Side-chain swaps in a nanobody against heat shock protein 15

The target is bacterial heat shock protein 15: MAQQHNNSEEKVRLDKWLWAARFFKTRSLATDAITGGKVHLDGQRIKPSKAAQIGQILTIRTGFTERTVVITALAAKRGSATIAQQLYQETPESIEQREQQSKQRQVANLSMSRERGTGRPTKKDRRKLQDWKKGD

The starting nanobody, numbered sequentially along the chain: QVQLVESGGGLVRTGGSLRLSCAASGSISSSKIFKWYRQAPGLQREWIATILLKTKPVYASSVEGRFTGSRENEETVYLYLNNLEPEDTAVYYCEVYDERGGPNYWGQGTQVTVSS

All structures and effects here are computed, not measured, with each effect reflecting how a model rates the predicted interface.

The first mutant has isoleucine in place of the binder's Leu52, a CDR2 residue resting against target Thr91. Predicted affinity increases, making this the current lead. Ile52 lies against target Val70 instead, while binder Tyr97 loses touch with target Gly43. Isoleucine branches closer to the backbone, which may suit this hydrophobic spot on the target's strand.

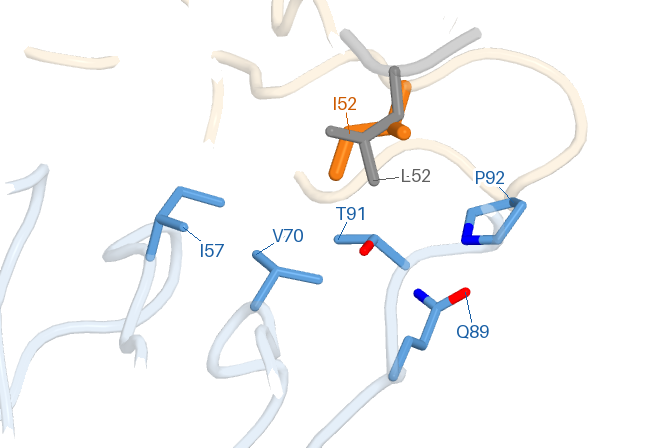
Isoleucine (orange) in place of Leu52 (gray), with target Ile57, Val70, Gln89, Thr91 and Pro92 in blue. The close-ups each come from a single predicted structure, whose polar contacts are dashed; the text follows the consensus of the predictions, so the two can differ.

Next comes aspartate in place of Thr55, which only grazes target Gln89 and Pro92 from CDR2. Predicted affinity is lower, so threonine stays. Asp55 sits against both residues and hydrogen-bonds to Gln89, and binder Lys35 gains a hydrogen bond to the backbone of target Gly55. These gains don't explain the result, though a negative charge near the target's Glu90 could be costly.

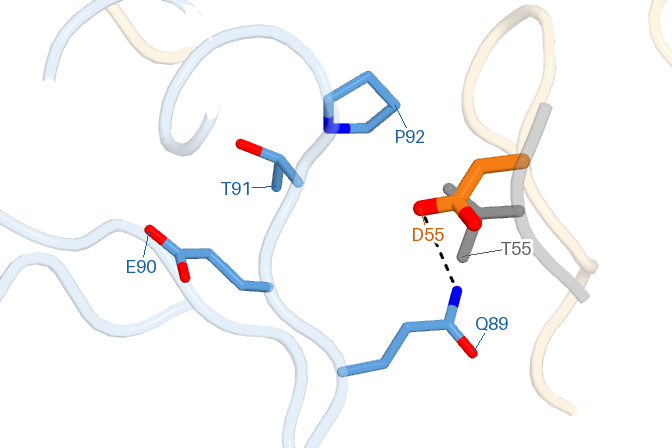
Aspartate in place of Thr55, with target Gln89, Glu90, Thr91 and Pro92.

Two CDR2 swaps follow: isoleucine in place of Leu53, which brushes target Pro92, and tyrosine in place of Lys56, whose backbone hydrogen-bonds to target Gln89. Predicted affinity is essentially unchanged, and neither is kept. Both contacts persist, and binder Ile52 adds one with target Thr91. A backbone bond needs no particular side chain, which probably explains the tolerance at 56.

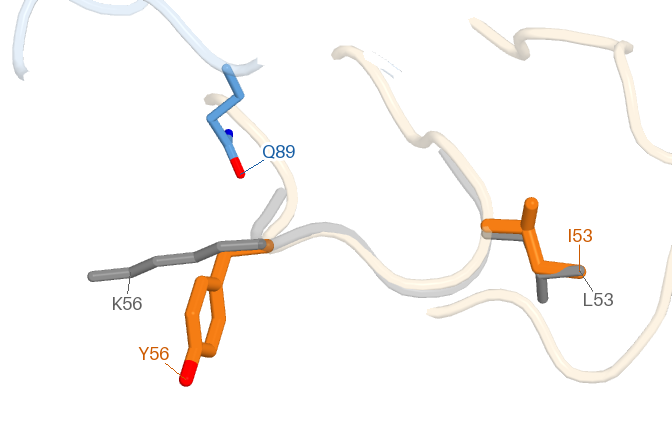
Tyrosine in place of Lys56 and isoleucine in place of Leu53, with target Gln89.

Another mutant puts lysine in place of Ser30, a CDR1 residue hydrogen-bonded to target Glu93, and arginine in place of Gly102, which has no lasting contact from CDR3. Predicted affinity increases, and both join the current lead. Lys30 makes no stable contact and Arg102 just skims target Gly43, but their neighbors shift. Binder Lys32, Ile33 and Lys35 now meet target Glu93, Thr91 and Ile57, respectively. Binder Ser31 comes off Glu93, Val58 comes off Val70, and Glu99 loses its hydrogen bond to Thr91. Extra positive charge may suit a site containing Asp42 and Glu93, but neither swap can be credited alone.

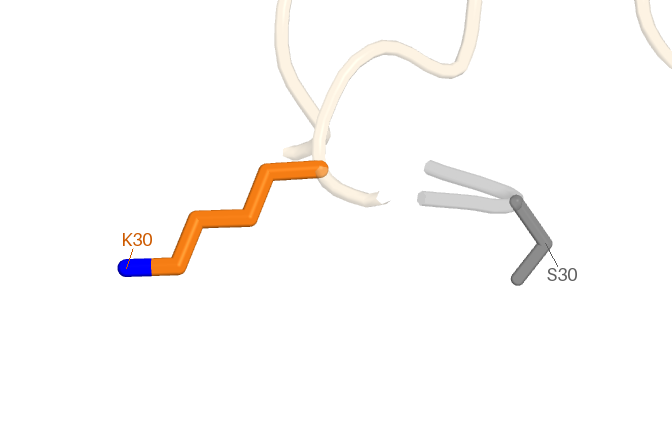
Lysine in place of Ser30, with the old binder overlaid on the new pose and no target residue near enough to show.

With proline in place of Ser29, a CDR1 residue that stays clear of the target, predicted affinity holds level and the swap is left out. Pro29 makes no contact either, although binder Thr55 slips off target Pro92. The position seems to contribute little.

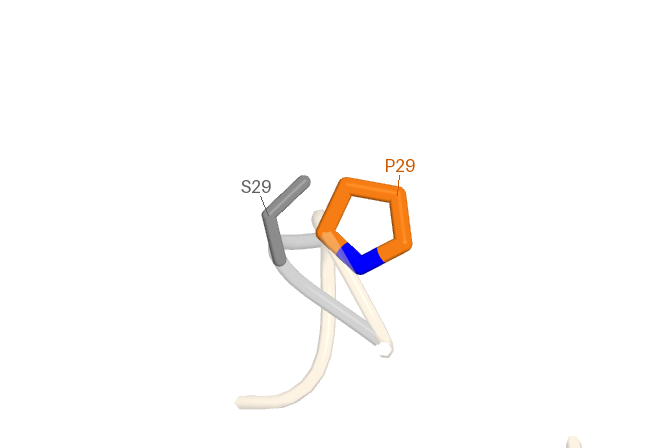
Proline in place of Ser29, with no target residue near enough to show.

Now take valine in place of Ile33, which lies against target Ile57 and Thr91 from CDR1, together with arginine in place of Gly101, whose CDR3 backbone hydrogen-bonds to that of target Gly43. Predicted affinity decreases sharply, and both are discarded. Val33 keeps only Ile57, and Arg101 loses the Gly43 bond. Binder Glu99 and Arg100 lose their backbone bonds to target Thr68 and Thr59, Glu99 sits close to the like-charged Glu93, and Thr55 leaves Pro92. Glycine may allow a loop shape that larger residues disfavor, though this pair cannot separate the causes.

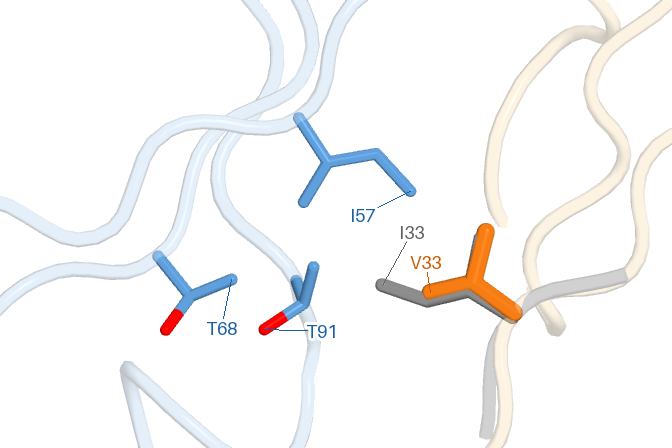
Valine in place of Ile33, with target Ile57, Thr68 and Thr91.

Back in CDR2, serine goes in place of Leu53, with its light touch on target Pro92, and threonine in place of Pro57, which has no steady contact. Predicted affinity is higher, and this becomes the current lead. Ser53 settles against Pro92 as binder Thr55 leaves it, Ile52 adds target Gln89, and Thr57 remains out of contact. A smaller side chain or a freer backbone might let the loop seat better, and either swap could be responsible.

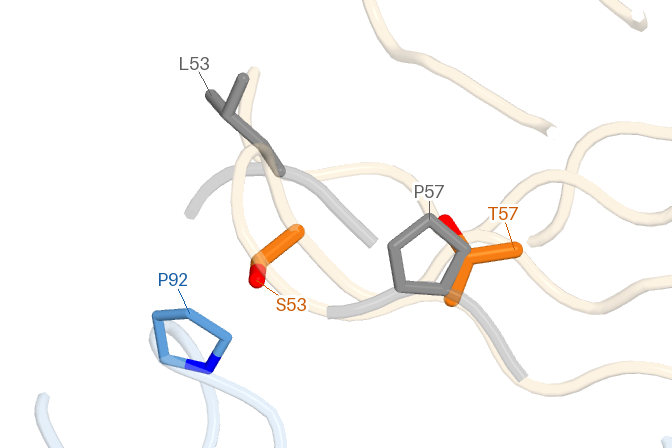
Serine in place of Leu53 and threonine in place of Pro57, with target Pro92.

The next mutant has leucine in place of Ile52, which now touches target Val70, Gln89 and Thr91, and lysine in place of Gly101, the backbone partner of target Gly43. Predicted affinity is much lower, so the current lead stands. Leu52 keeps the same partners, but Lys101 loses the backbone bond and binder Ile33 lets go of Thr91. Losing glycine is a likely cause, and undoing the earlier swap at 52 may add to it.

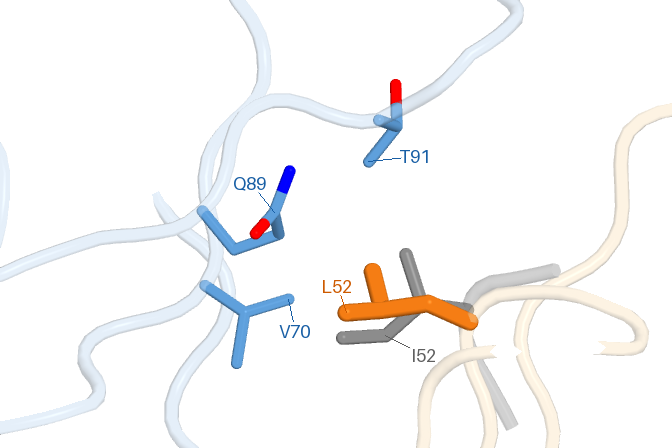
Leucine in place of Ile52, with target Val70, Gln89 and Thr91.

In CDR1, alanine goes in place of Ser31, which in the current lead touches and hydrogen-bonds to target Glu93, and valine in place of Ile33, beside target Ile57 and Thr91. Predicted affinity barely moves, and neither is adopted. Ala31 loses Glu93 and Val33 retains only Ile57. The serine's bond looks dispensable, perhaps because water can replace it.

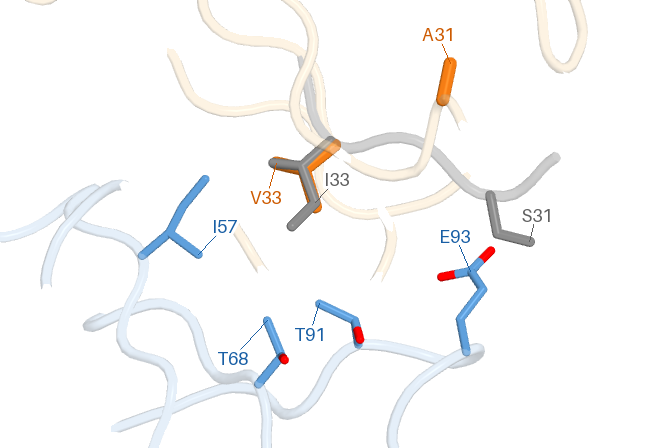
Valine in place of Ile33 and alanine in place of Ser31, with target Ile57, Thr68, Thr91 and Glu93.

Then comes leucine in place of Lys35, which forms a salt bridge with target Asp42 and leans on Ile57. Predicted affinity decreases steeply, so lysine remains. Leu35 still touches Ile57 but cannot pair with the aspartate. With no other swap involved, the lost salt bridge is the likeliest reason.

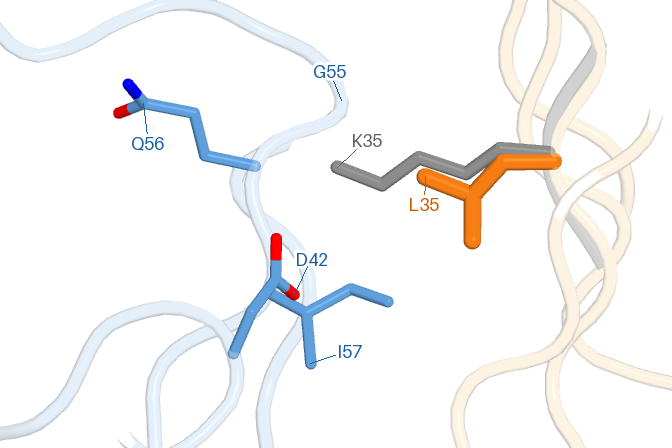
Leucine in place of Lys35, with target Asp42, Gly55, Gln56 and Ile57.

Proline in place of Ser31, the partner of target Glu93, is paired with threonine in place of Ile33, which covers target Ile57 and Thr91. Predicted affinity is about the same, and the current lead carries on. Pro31 has no lasting contact, while Thr33 holds Ile57 alone. Threonine is also branched at its beta carbon, which may be enough here despite its polarity.

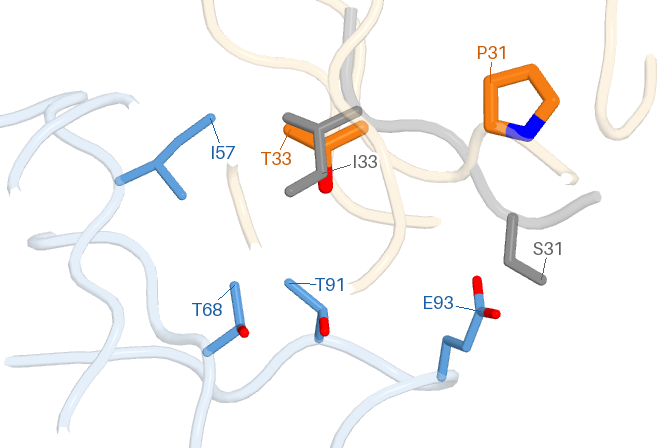
Threonine in place of Ile33 and proline in place of Ser31, with target Ile57, Thr68, Thr91 and Glu93.

Valine in place of Ile33, the neighbor of target Ile57 and Thr91, is also tried alone. There is no real change in predicted affinity, and isoleucine stays. Val33 reaches both residues this time, and binder Arg100 lies near the like-charged target Arg61. Since valine is tolerated, arginine at 101 probably caused the earlier drop when the two were combined.

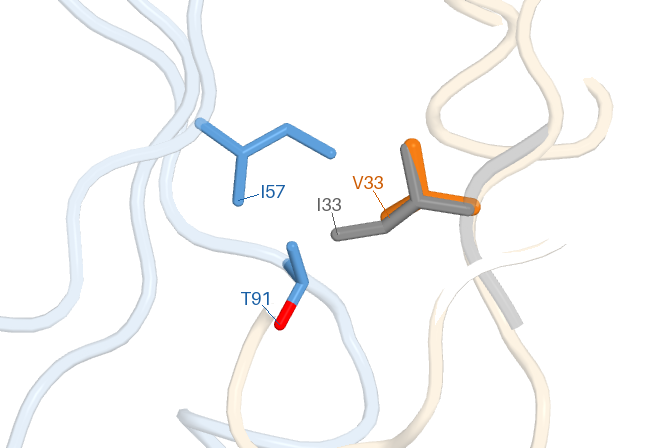
Valine in place of Ile33, with the old binder overlaid on the new pose, beside target Ile57 and Thr91.

In CDR3, leucine goes in place of Tyr97, which rests on target Asp42 and Ile57, and threonine in place of Glu99, which touches target Glu93 and hydrogen-bonds through its backbone to Thr68. Predicted affinity is far lower, and both are dropped. Leu97 keeps the same partners, while Thr99 leaves Glu93, lies against Thr68 and makes its backbone bond to target Thr59 instead. Binder Thr50 and Val58 pick up target Ile57 and Val70, respectively. Losing the broad aromatic ring or shifting the loop's bonding could each account for the decrease.

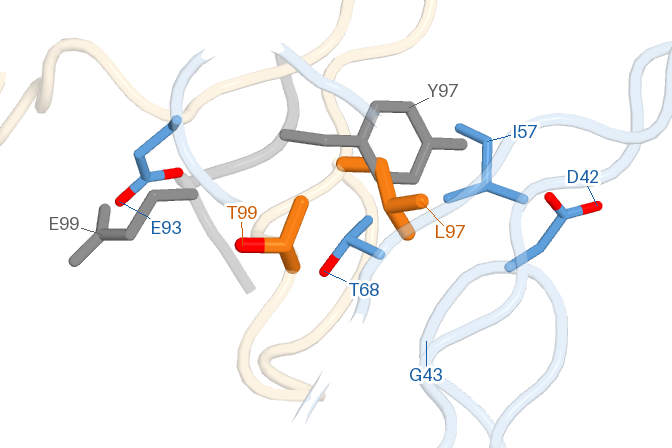
Leucine in place of Tyr97 and threonine in place of Glu99, with target Asp42, Gly43, Ile57, Thr68 and Glu93.

Glycine in place of Ser31, which bonds to target Glu93, comes with arginine in place of Gly101, which bonds to target Gly43. Predicted affinity decreases by a wide margin, leaving the current lead as it is. Gly31 hardly reaches Glu93, Arg101 has no stable contact, and binder Glu99 again sits near the negative charge of Glu93. Position 31 accepts other swaps, so 101 is the stronger suspect.

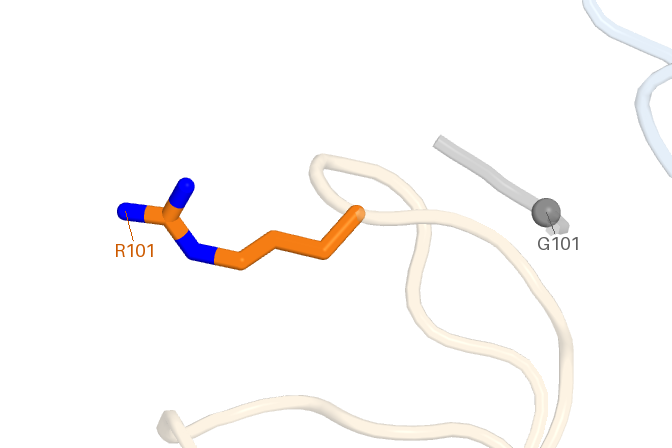
Arginine in place of Gly101, with the old binder overlaid on the new pose and no target residue near enough to show.

Asparagine in place of Asp98, a CDR3 residue with no steady contact, is also combined with arginine in place of Gly101, the partner of target Gly43. Predicted affinity is lower, and neither is kept. Neither new residue engages the target, and the backbone bond is gone again. The decrease is milder than in the other mutants lacking Gly101, for reasons the contacts don't reveal.

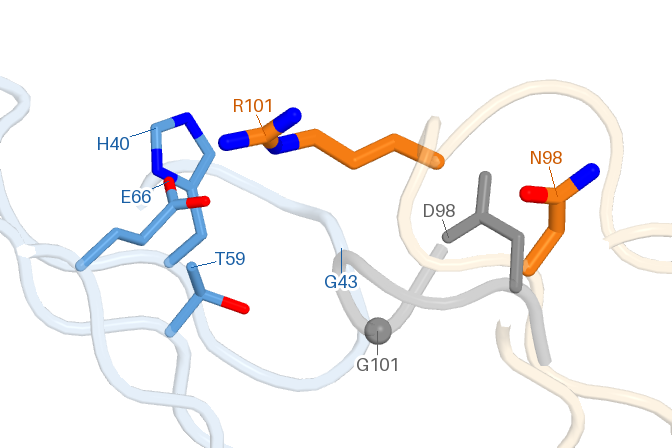
Arginine in place of Gly101 and asparagine in place of Asp98, with the old binder overlaid on the new pose, near target His40, Gly43, Thr59 and Glu66.

The best design overall carries Lys30, Ile52, Ser53, Thr57 and Arg102. Its interface is confidently modelled, and its predicted affinity is much higher than that of the starting nanobody.

Its sequence: QVQLVESGGGLVRTGGSLRLSCAASGSISKSKIFKWYRQAPGLQREWIATIISKTKTVYASSVEGRFTGSRENEETVYLYLNNLEPEDTAVYYCEVYDERGRPNYWGQGTQVTVSS

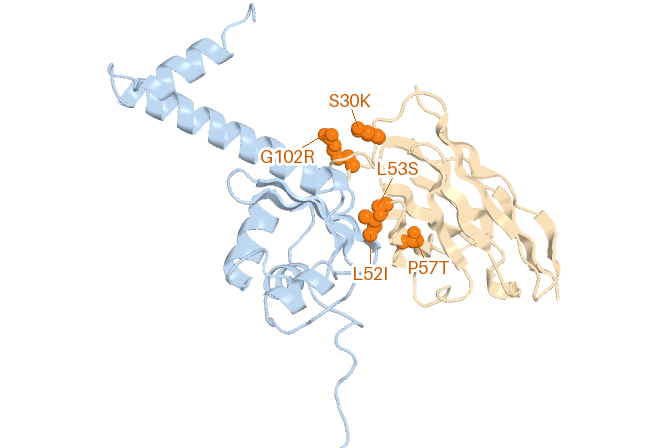
The final complex, with the target pale blue, the binder pale orange and the changed side chains as orange spheres.

Against this target, the predictions favor lysine at binder position 35 to pair with target Asp42, glycine at 101 for the backbone bond to Gly43, and isoleucine at 52 against Val70, Gln89 and Thr91. They support keeping Tyr97 over target Asp42 and Ile57 and Glu99 along Thr68, though these were only changed together. Lys30 with Arg102, and Ser53 with Thr57, are likewise favored as pairs. Binder Trp47, Thr50 and Arg100 also contact the target, at Ile54, Gly55 and Glu66 respectively, but were never swapped. Position 33 accepts isoleucine, valine or threonine against target Ile57, and 29, 31 and 56 appear forgiving. The predictions argue against leucine at 35, aspartate at 55, and a long, positively charged side chain at 101.